# Substitutions in a minibinder against a bacterial heme oxygenase

The target was the biliverdin-producing heme oxygenase from Pseudomonadota.

Target sequence: MEPAQQIRDAVAQVSQLRQDASGDPALGAAVAQVKRLQSRRFTGTYADLLGGGPYQAAAQFFLYELYGEADYSERDAQFARIAGALQRLFPQQVMATAVSLAQLHALTERLDHAMGRAWPHAAVAAGDTLGESPAARYIRAWRTVAQRGDREAQLTVVLEIGHELQRLTRMPGLRLMLKMMRGPAAAAGMGALQRFLEAGFDTFAAMARQPGGADGFMATIREREAALIALLFDADFVACETQLAHTLGQAR

Starting binder sequence: SKTAYERAEAAVLSVMFYLSDAKRAGTEDPDARRAKIREGAEAIRRVAPDMTEDERRDVLGKFSRVTQ

Predicted starting complex, target first:
């Protein structure tokens, strides 16, 4: 299958998930709560990186541009609109990374919506969950969804994309092409996509200029996200809740 | 020169975004398409004397790919 079609398919999947949620306000509200908690969890897990140092910009990029609460529908639509043209212009390696990003986005959204379906509105509708902490709700939904393979795949793909982005920052002429796209993208109403692409490239380019490049950042992501996955699946519920609540408290 | 190459590349990208958007909007007009492609080709030609042979080859290859 052509890269452009894989991107369009991934974006279409996300669009369908959003459409389903728009037709079910309770589901939409639950998904929003899931995303809000996950953004806060990320902020707590990486409070040290977000507070300063060589990986601050990378942590901010992950938080706000990849897994945040923001509405990404505009740049998703732009991505699908231009995918064919990008395939004709950019090398296979660049397009493979773009496909991986689109597919990671679709996987993440599918899992978030599965969490929303397992979320407290179902428990609240049953009248059972008086005074339950946000951490306890999240752990319960996580274990109900129970997609360990998908969660591990999600992490694997994120790490692969990070390594690919570091390699792309060294491709001759790619940064210049992104710069030259800015005006035409704005004229065509594709500014959201353009800003996202420049932010990702420049973030990894800045890390590449530091000793060890992105390796330290990616190793930190691997270690901490793998530990979180293990915690959420394998730990005693009370111990898991205690640790997650602590992490959420560090986000403030 | 670097400025000439940048202008030529911007022309290529302007045509690329235009053709992609016009096709998606369902406003495919053969005359408008031809005019836009000609506009891009003229923009490239205008700065071509200030590019190296390698730069011209690169830009024209990209232009050919986006106008297929």
């Amino acid at each position: 299958m052509e890269p452009a079609q894989q991107i369009r398919d991934a974006v279409a999947q996300v669009s369908q998930l959003r459409q389903d949620a728009s037709g079910d306000p309770a589901l939409g509200a639950a998904v929003a709560q899931v995303k809000r908690l996950q953004s806060r969890r990320f902020t707590g897990t990486y409070a040290d990186l977000l507070g300063g140092g060589p990986y601050q910009a990378a942590a901010q990029f992950f938080l706000y541009e990849l897994y945040g609460e923001a509405d990404y529908s505009e740049r998703d639509a732009q991505f699908a609109r231009i995918a064919g043209a990008l395939q004709r212009l950019f090398p296979q390696q660049v397009m493979a990374t773009a496909v991986s990003l689109a597919q990671l986005h679709a996987l993440t959204e599918r899992l978030d919506h599965a969490m929303g379906r397992a979320w407290p509105h179902a428990a609240v509708a049953a009248g059972d969950t008086l005074g339950e902490s946000p951490a306890a709700r999240y752990i319960r939904a996580w274990r109900t969804v129970a997609q360990r393979g998908d969660r591990e795949a999600q992490l694997t793909v994120v790490l692969e994309i990070g390594h690919e982005l570091q390699r792309l920052t060294r491709m001759p002429g790619l940064r210049l092409m992104l710069k030259m796209m800015r005006g035409p993208a704005a004229a065509a109403g594709m500014g959201a996509l353009q800003r996202f692409l420049e932010a990702g490239f420049d973030t990894f380019a800045a890390m590449a200029r530091q000793p060890g490049g992105a390796d330290g950042f990616m190793a930190t992501i691997r270690e901490r996200e793998a530990a979180l996955i293990a915690l959420l699946f394998d730990a005693d519920f009370v111990a898991c809740e205690t640790q997650l609540a602590h992490t959420l408290g560090q986000a403030r | 020169s670097k400025t000439a190459y940048e202008r030529a590349e911007a022309a290529v990208l302007s045509v690329m975004f235009y053709l992609s958007d016009a096709k998606r909007a369902g406003t495919e007009d053969p005359d408008a398409r031809r005019a836009k492609i000609r506009e891009g080709a003229e923009a490239i030609r205008r700065v071509a004397p200030d590019m190296t042979e390698d730069e011209r080859r690169d830009v024209l290859g990209k232009f050919s790919r986006v106008t297929q």

All structures and binding changes described here were predicted by a computational model, and none was measured.

Step 1. The binder substitution A10→E was predicted to improve binding. On helix 1, alanine had only grazed the target's M180 and P184, whereas glutamate rested against P184, and the binder's neighbouring E9 picked up target M177. The longer side chain probably reached a surface that alanine could not cover. This variant became the parent sequence.

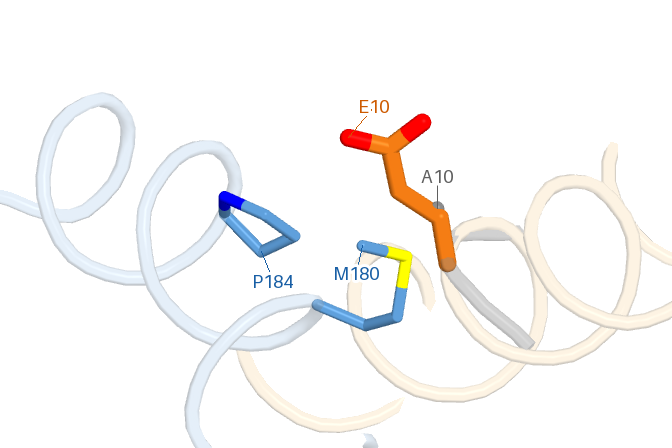
A10→E near target M180 and P184, with the old side chain in gray, the new one in orange and target residues in blue. Only one of the repeated predictions is pictured each time, with dashes for its possible hydrogen bonds; some don't hold up in repeat predictions, and the text doesn't count them.

Step 2. Together, R24→Q on helix 1 and R65→M on helix 3 were predicted to weaken binding severely. R24 had no stable partner, but R65 had lain against target R88 and hydrogen-bonded to its backbone, which a methionine side chain cannot do. That loss was a plausible cause, although the variant could not be placed reliably and the two effects were not separated. Neither substitution was kept.

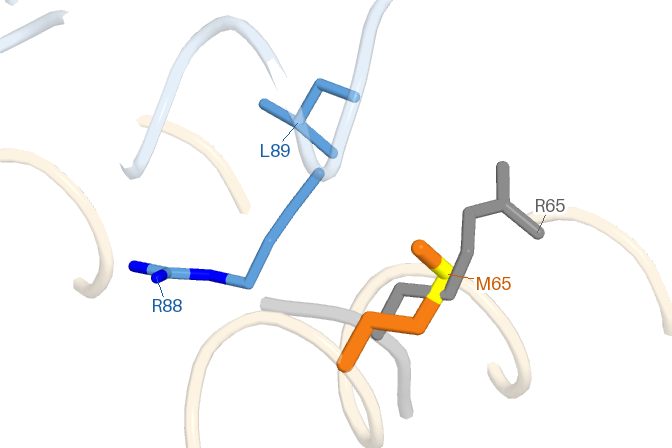
R65→M beside target R88 and L89.

Step 3. E6→K was expected to reduce affinity sharply and was dropped. This helix 1 glutamate had leaned on the target's L176 and M180, and with lysine no dependable complex emerged. Reversing the charge near target K179 may have introduced repulsion.

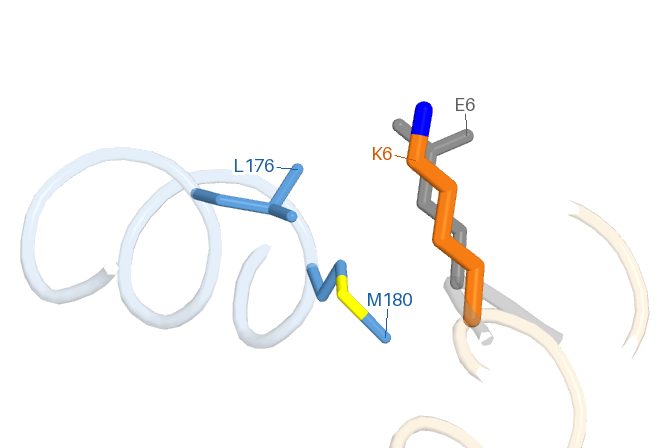
E6→K with target L176 and M180.

Step 4. The pair S14→L and V66→Y underperformed badly in silico, so the parent sequence stood. S14 on helix 1 had touched target P184, while V66 on helix 3 had just brushed target R88 and L89. Either larger side chain might have crowded the interface, but the variant's placement was too uncertain to tell.

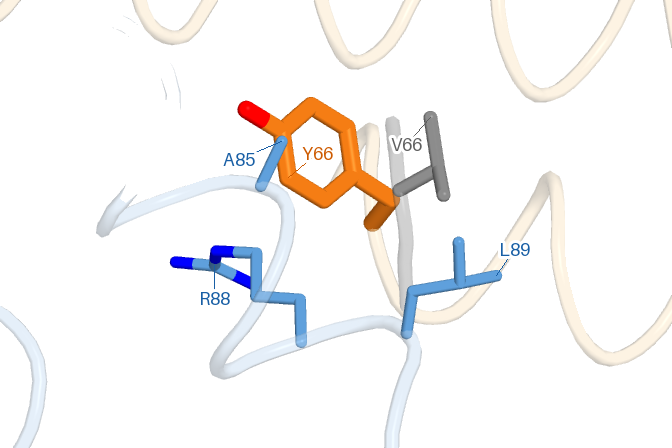
V66→Y near target A85, R88 and L89.

Step 5. K23→A was predicted to be tolerated, leaving binding about the same. Neither lysine nor alanine made a lasting target contact from this helix 1 position, which probably explained the indifference. The parent sequence kept K23.

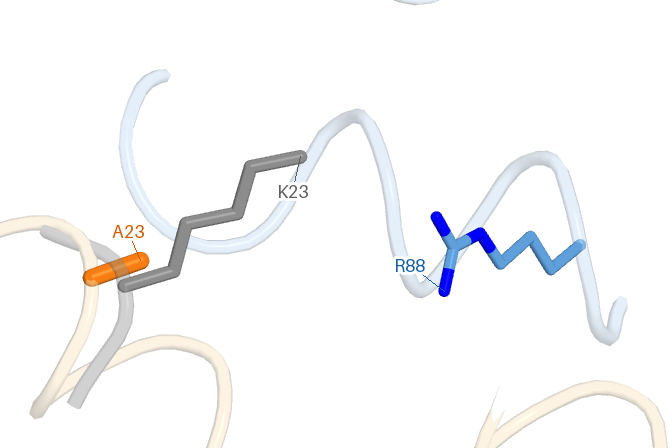
K23→A and target R88.

Step 6. Y5→V was predicted to impair binding and was not retained. Near the start of helix 1, tyrosine had rested on target L176, which the shorter valine apparently could not reach. The binder's E9 also lost target M177, and a new salt bridge from binder E6 to target K179 did not appear to compensate.

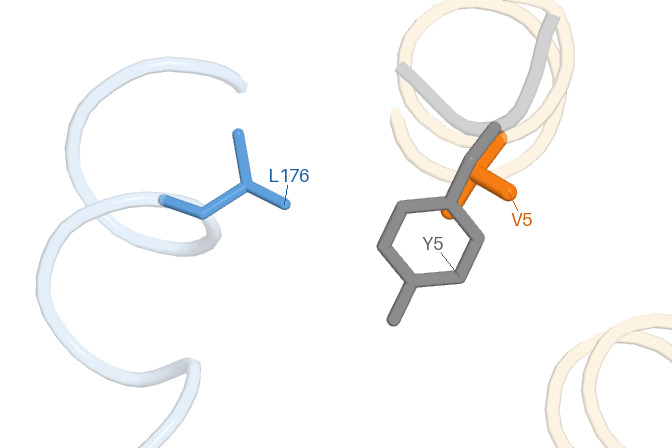
Y5→V next to target L176.

Step 7. Combining E6→L with M16→Y was predicted to be highly damaging, and both were discarded. On helix 1, E6 had contacted target L176 and M180, and M16 had nestled among target I82, A85 and L89. A rigid ring may have fitted poorly where flexible methionine sat, but the pair gave no trustworthy binding mode and no way to divide the blame.

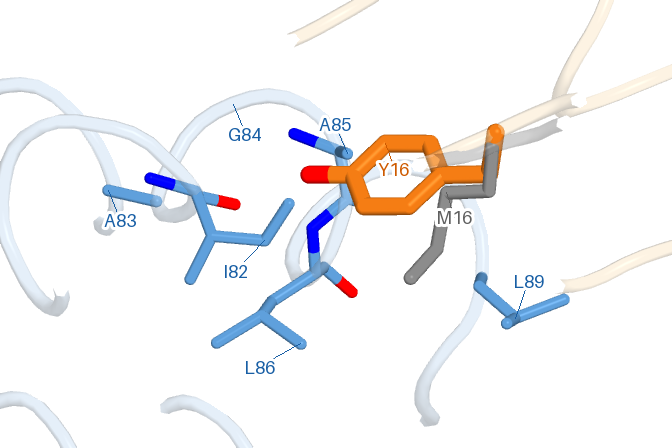
M16→Y, overlaid on the parent sequence's pose, near target I82, A85 and L89.

Step 8. F17→A with S20→T was expected to reduce affinity greatly. On helix 1, F17 had covered a hydrophobic target patch formed by I82, M181, P184, A185, A188 and M190, while S20 had only skimmed target R81, I82 and A85. Removing the ring seemed the likelier cause, though threonine could have contributed and the bound arrangement was unresolved. The parent sequence stayed as it was.

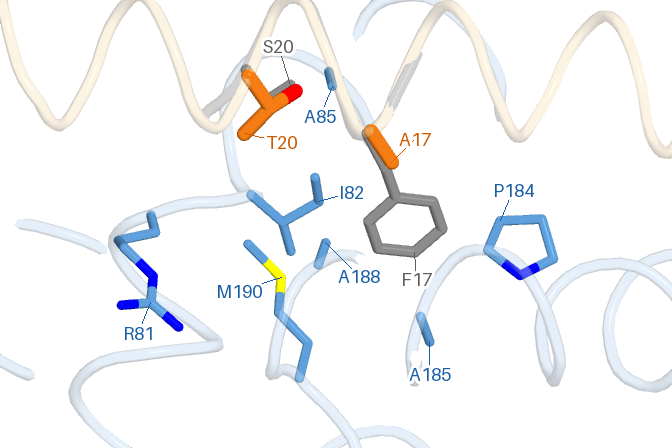
F17→A and S20→T, superimposed on the parent sequence's pose, with target residues including R81, I82, P184 and M190.

Step 9. A variant carrying E9→G and F17→W underperformed in silico and was set aside. Tryptophan met the same target residues as phenylalanine, but glycine gave up target M177 and scarcely reached M180. The binder's Y5 and E10 gained contact with target M180, and its E6 formed a salt bridge with target K179. Glycine's lost packing, its tendency to loosen helices or tryptophan's bulk could have outweighed those gains.

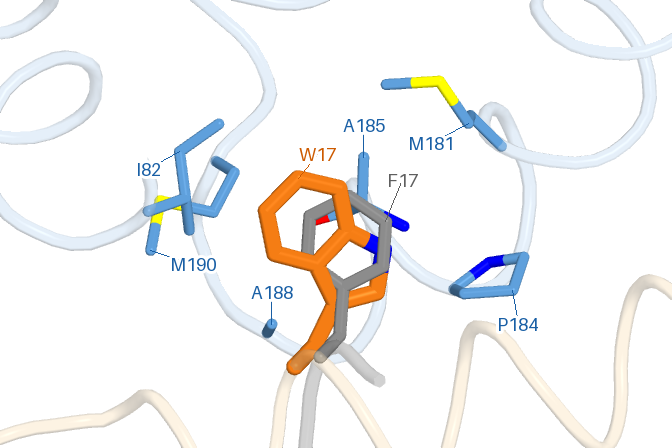
F17→W among target I82, M181, P184, A185, A188 and M190.

Step 10. E6→F was predicted to impair binding heavily and was rejected. An aromatic ring might seem suited to glutamate's hydrophobic neighbours, target L176 and M180, yet no convincing complex was found. This suggested that glutamate's charge or shape mattered more than added hydrophobic surface.

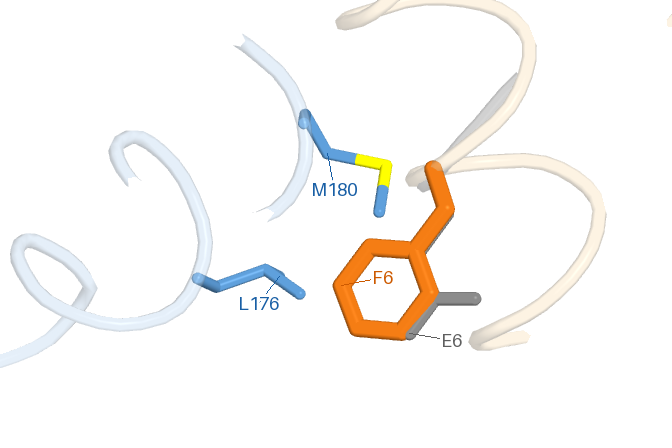
E6→F, laid over the parent sequence's pose, beside target L176 and M180.

Step 11. With E10→Y, binding was predicted to weaken, so E10 stayed. Tyrosine sat against target P184 just as glutamate had, and the contacts did not explain the difference.

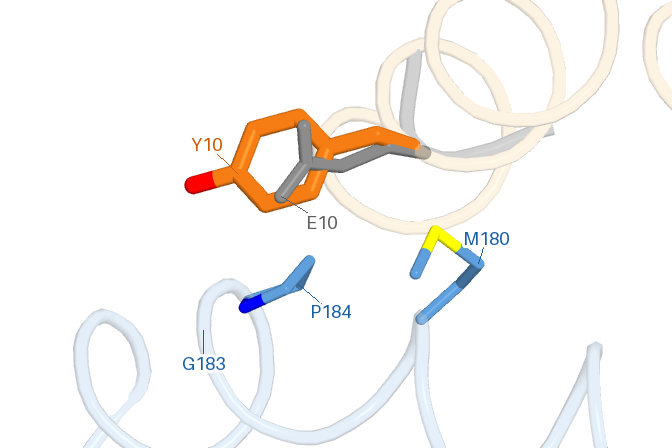
E10→Y near target M180, G183 and P184.

Step 12. On its own, E6→L was predicted to be very damaging and was not kept. Glutamate had lain against target L176 and M180, whereas the leucine variant had no well-defined position. This substitution could therefore have accounted for step 7, leaving the effect of M16→Y unknown. Lysine, phenylalanine and leucine all removed a negative charge, a plausible common cause.

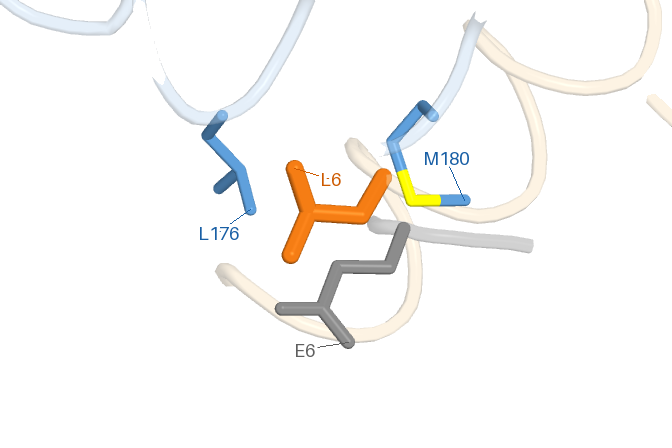
E6→L alongside target L176 and M180.

Step 13. R65→Q underperformed by a wide margin in silico, and arginine remained. Glutamine can donate hydrogen bonds, but it is shorter and uncharged, so it may have failed to reproduce arginine's hold on the backbone of target R88. The modelled complex was too uncertain to confirm this.

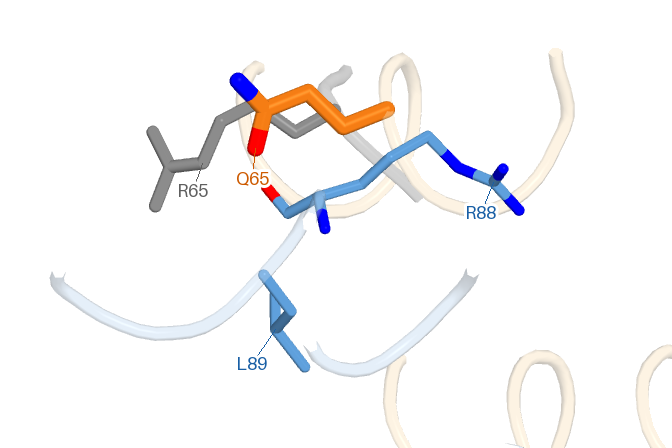
R65→Q with target R88 and L89.

Step 14. L13→F was expected to enhance affinity. In the middle of helix 1, leucine had contacted the target's M177, M180, M181 and P184. Phenylalanine kept these partners and also reached target L89. Flexible methionines accommodate aromatic rings well, and the larger side chain probably filled this hydrophobic space more completely. The variant, now carrying E10 and F13, became the parent sequence.

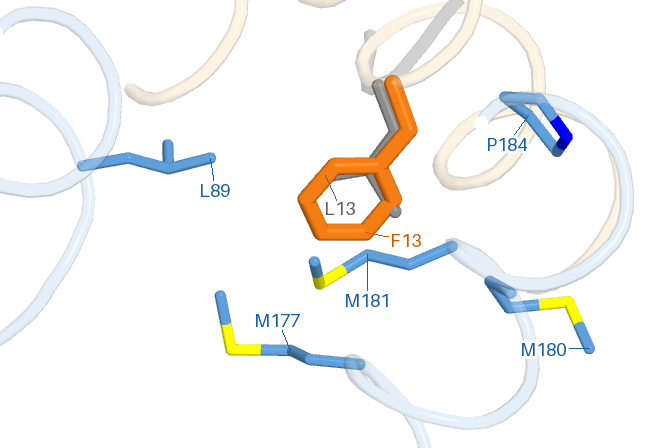
L13→F among target L89, M177, M180, M181 and P184.

Step 15. E9→M plus S14→R was predicted to leave binding essentially unchanged. M9 held target M180 but not M177, both of which E9 had touched, and R14 met target P184 as serine had. Elsewhere, binder Y5 gained target M180 and binder E6 formed a salt bridge with target K179, while binder F17 lost target M181. Gains and losses may have cancelled, and the pair was not carried forward.

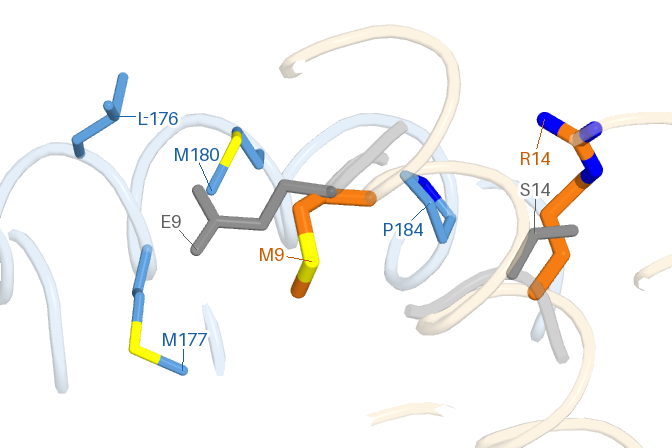
E9→M and S14→R near target L176, M177, M180 and P184.

Step 16. R65→Y was predicted to weaken binding drastically and was discarded. Tyrosine still lay against target R88 and hydrogen-bonded to it through the binder's main chain, but the side-chain bond to the R88 backbone vanished. Binder K62 also lost target M177, while a like-charge approach between binder R24 and target R81 disappeared. Together with the methionine and glutamine variants, this pointed to arginine's side-chain hydrogen bond as the likely key.

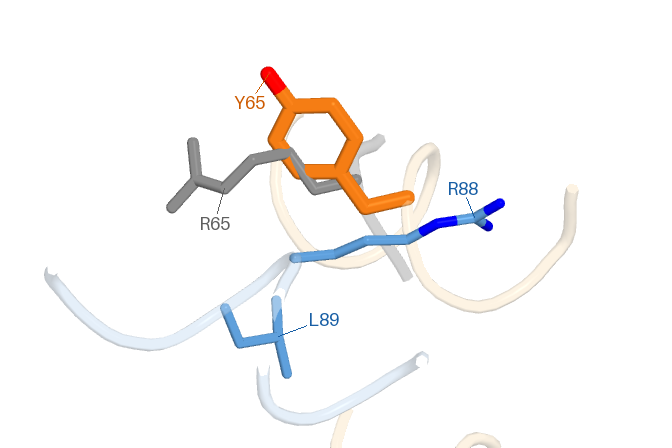
R65→Y next to target R88 and L89.

Step 17. Pairing E9→M with M16→G was predicted to strengthen binding, and both were kept. M9 contacted target M177 and M180 as glutamate had, while G16 gave up methionine's packing against target I82, A85 and L89 for a faint touch on A85. Binder Y5 gained target M180, and binder E6 formed a salt bridge with target K179. Binder F17 exchanged target A188 for A85, and binder S14 lost target P184. Removing bulk at position 16 may have let helix 1 settle differently, but neither substitution was tested alone.

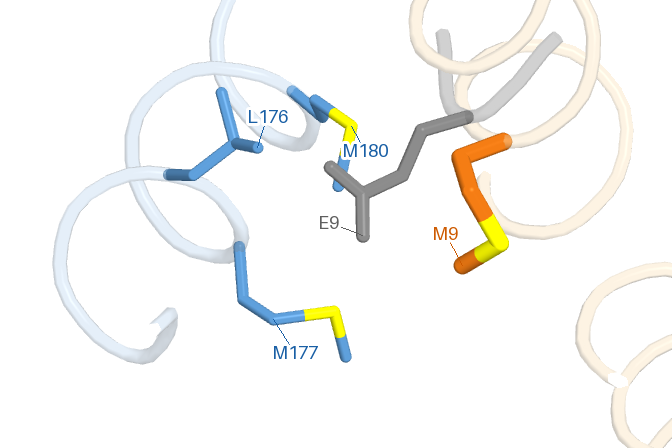
E9→M beside target L176, M177 and M180.

The best design overall came from step 17. It combined E9→M, A10→E, L13→F and M16→G, far outperformed the start in silico, and had a confidently predicted interface.

Final binder sequence: SKTAYERAMEAVFSVGFYLSDAKRAGTEDPDARRAKIREGAEAIRRVAPDMTEDERRDVLGKFSRVTQ

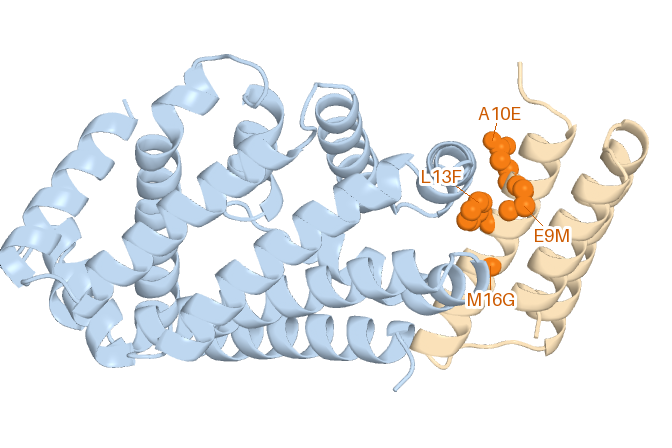
The final complex, with the target in pale blue, the binder in pale orange and side chains that differ from the start as orange spheres.

The predictions favoured a binder that laid hydrophobic side chains from helix 1 across the target's methionine-rich surface. At the centre, binder F13 met target L89, F90, M177, M180, M181 and P184, and binder F17 covered target I82, A85, M181, P184 and A185. Phenylalanine was the preferred residue among those tried at both positions. Tyrosine at 5 and glutamate at 10 were also favoured, as were methionine at 9 and glycine at 16 when introduced together.

Around that core, the predictions called for glutamate at binder position 6, which in the final model touched target L176 and M180 and paired with K179, and for arginine at 65, whose side chain bonded to the backbone of target R88. They argued most clearly against putting a positive or hydrophobic residue at 6 or replacing R65, and more mildly against valine at 5 or tyrosine at 10. Shrinking F17 also looked risky, as did combining leucine at 14 with tyrosine at 66, although that evidence came only from paired substitutions.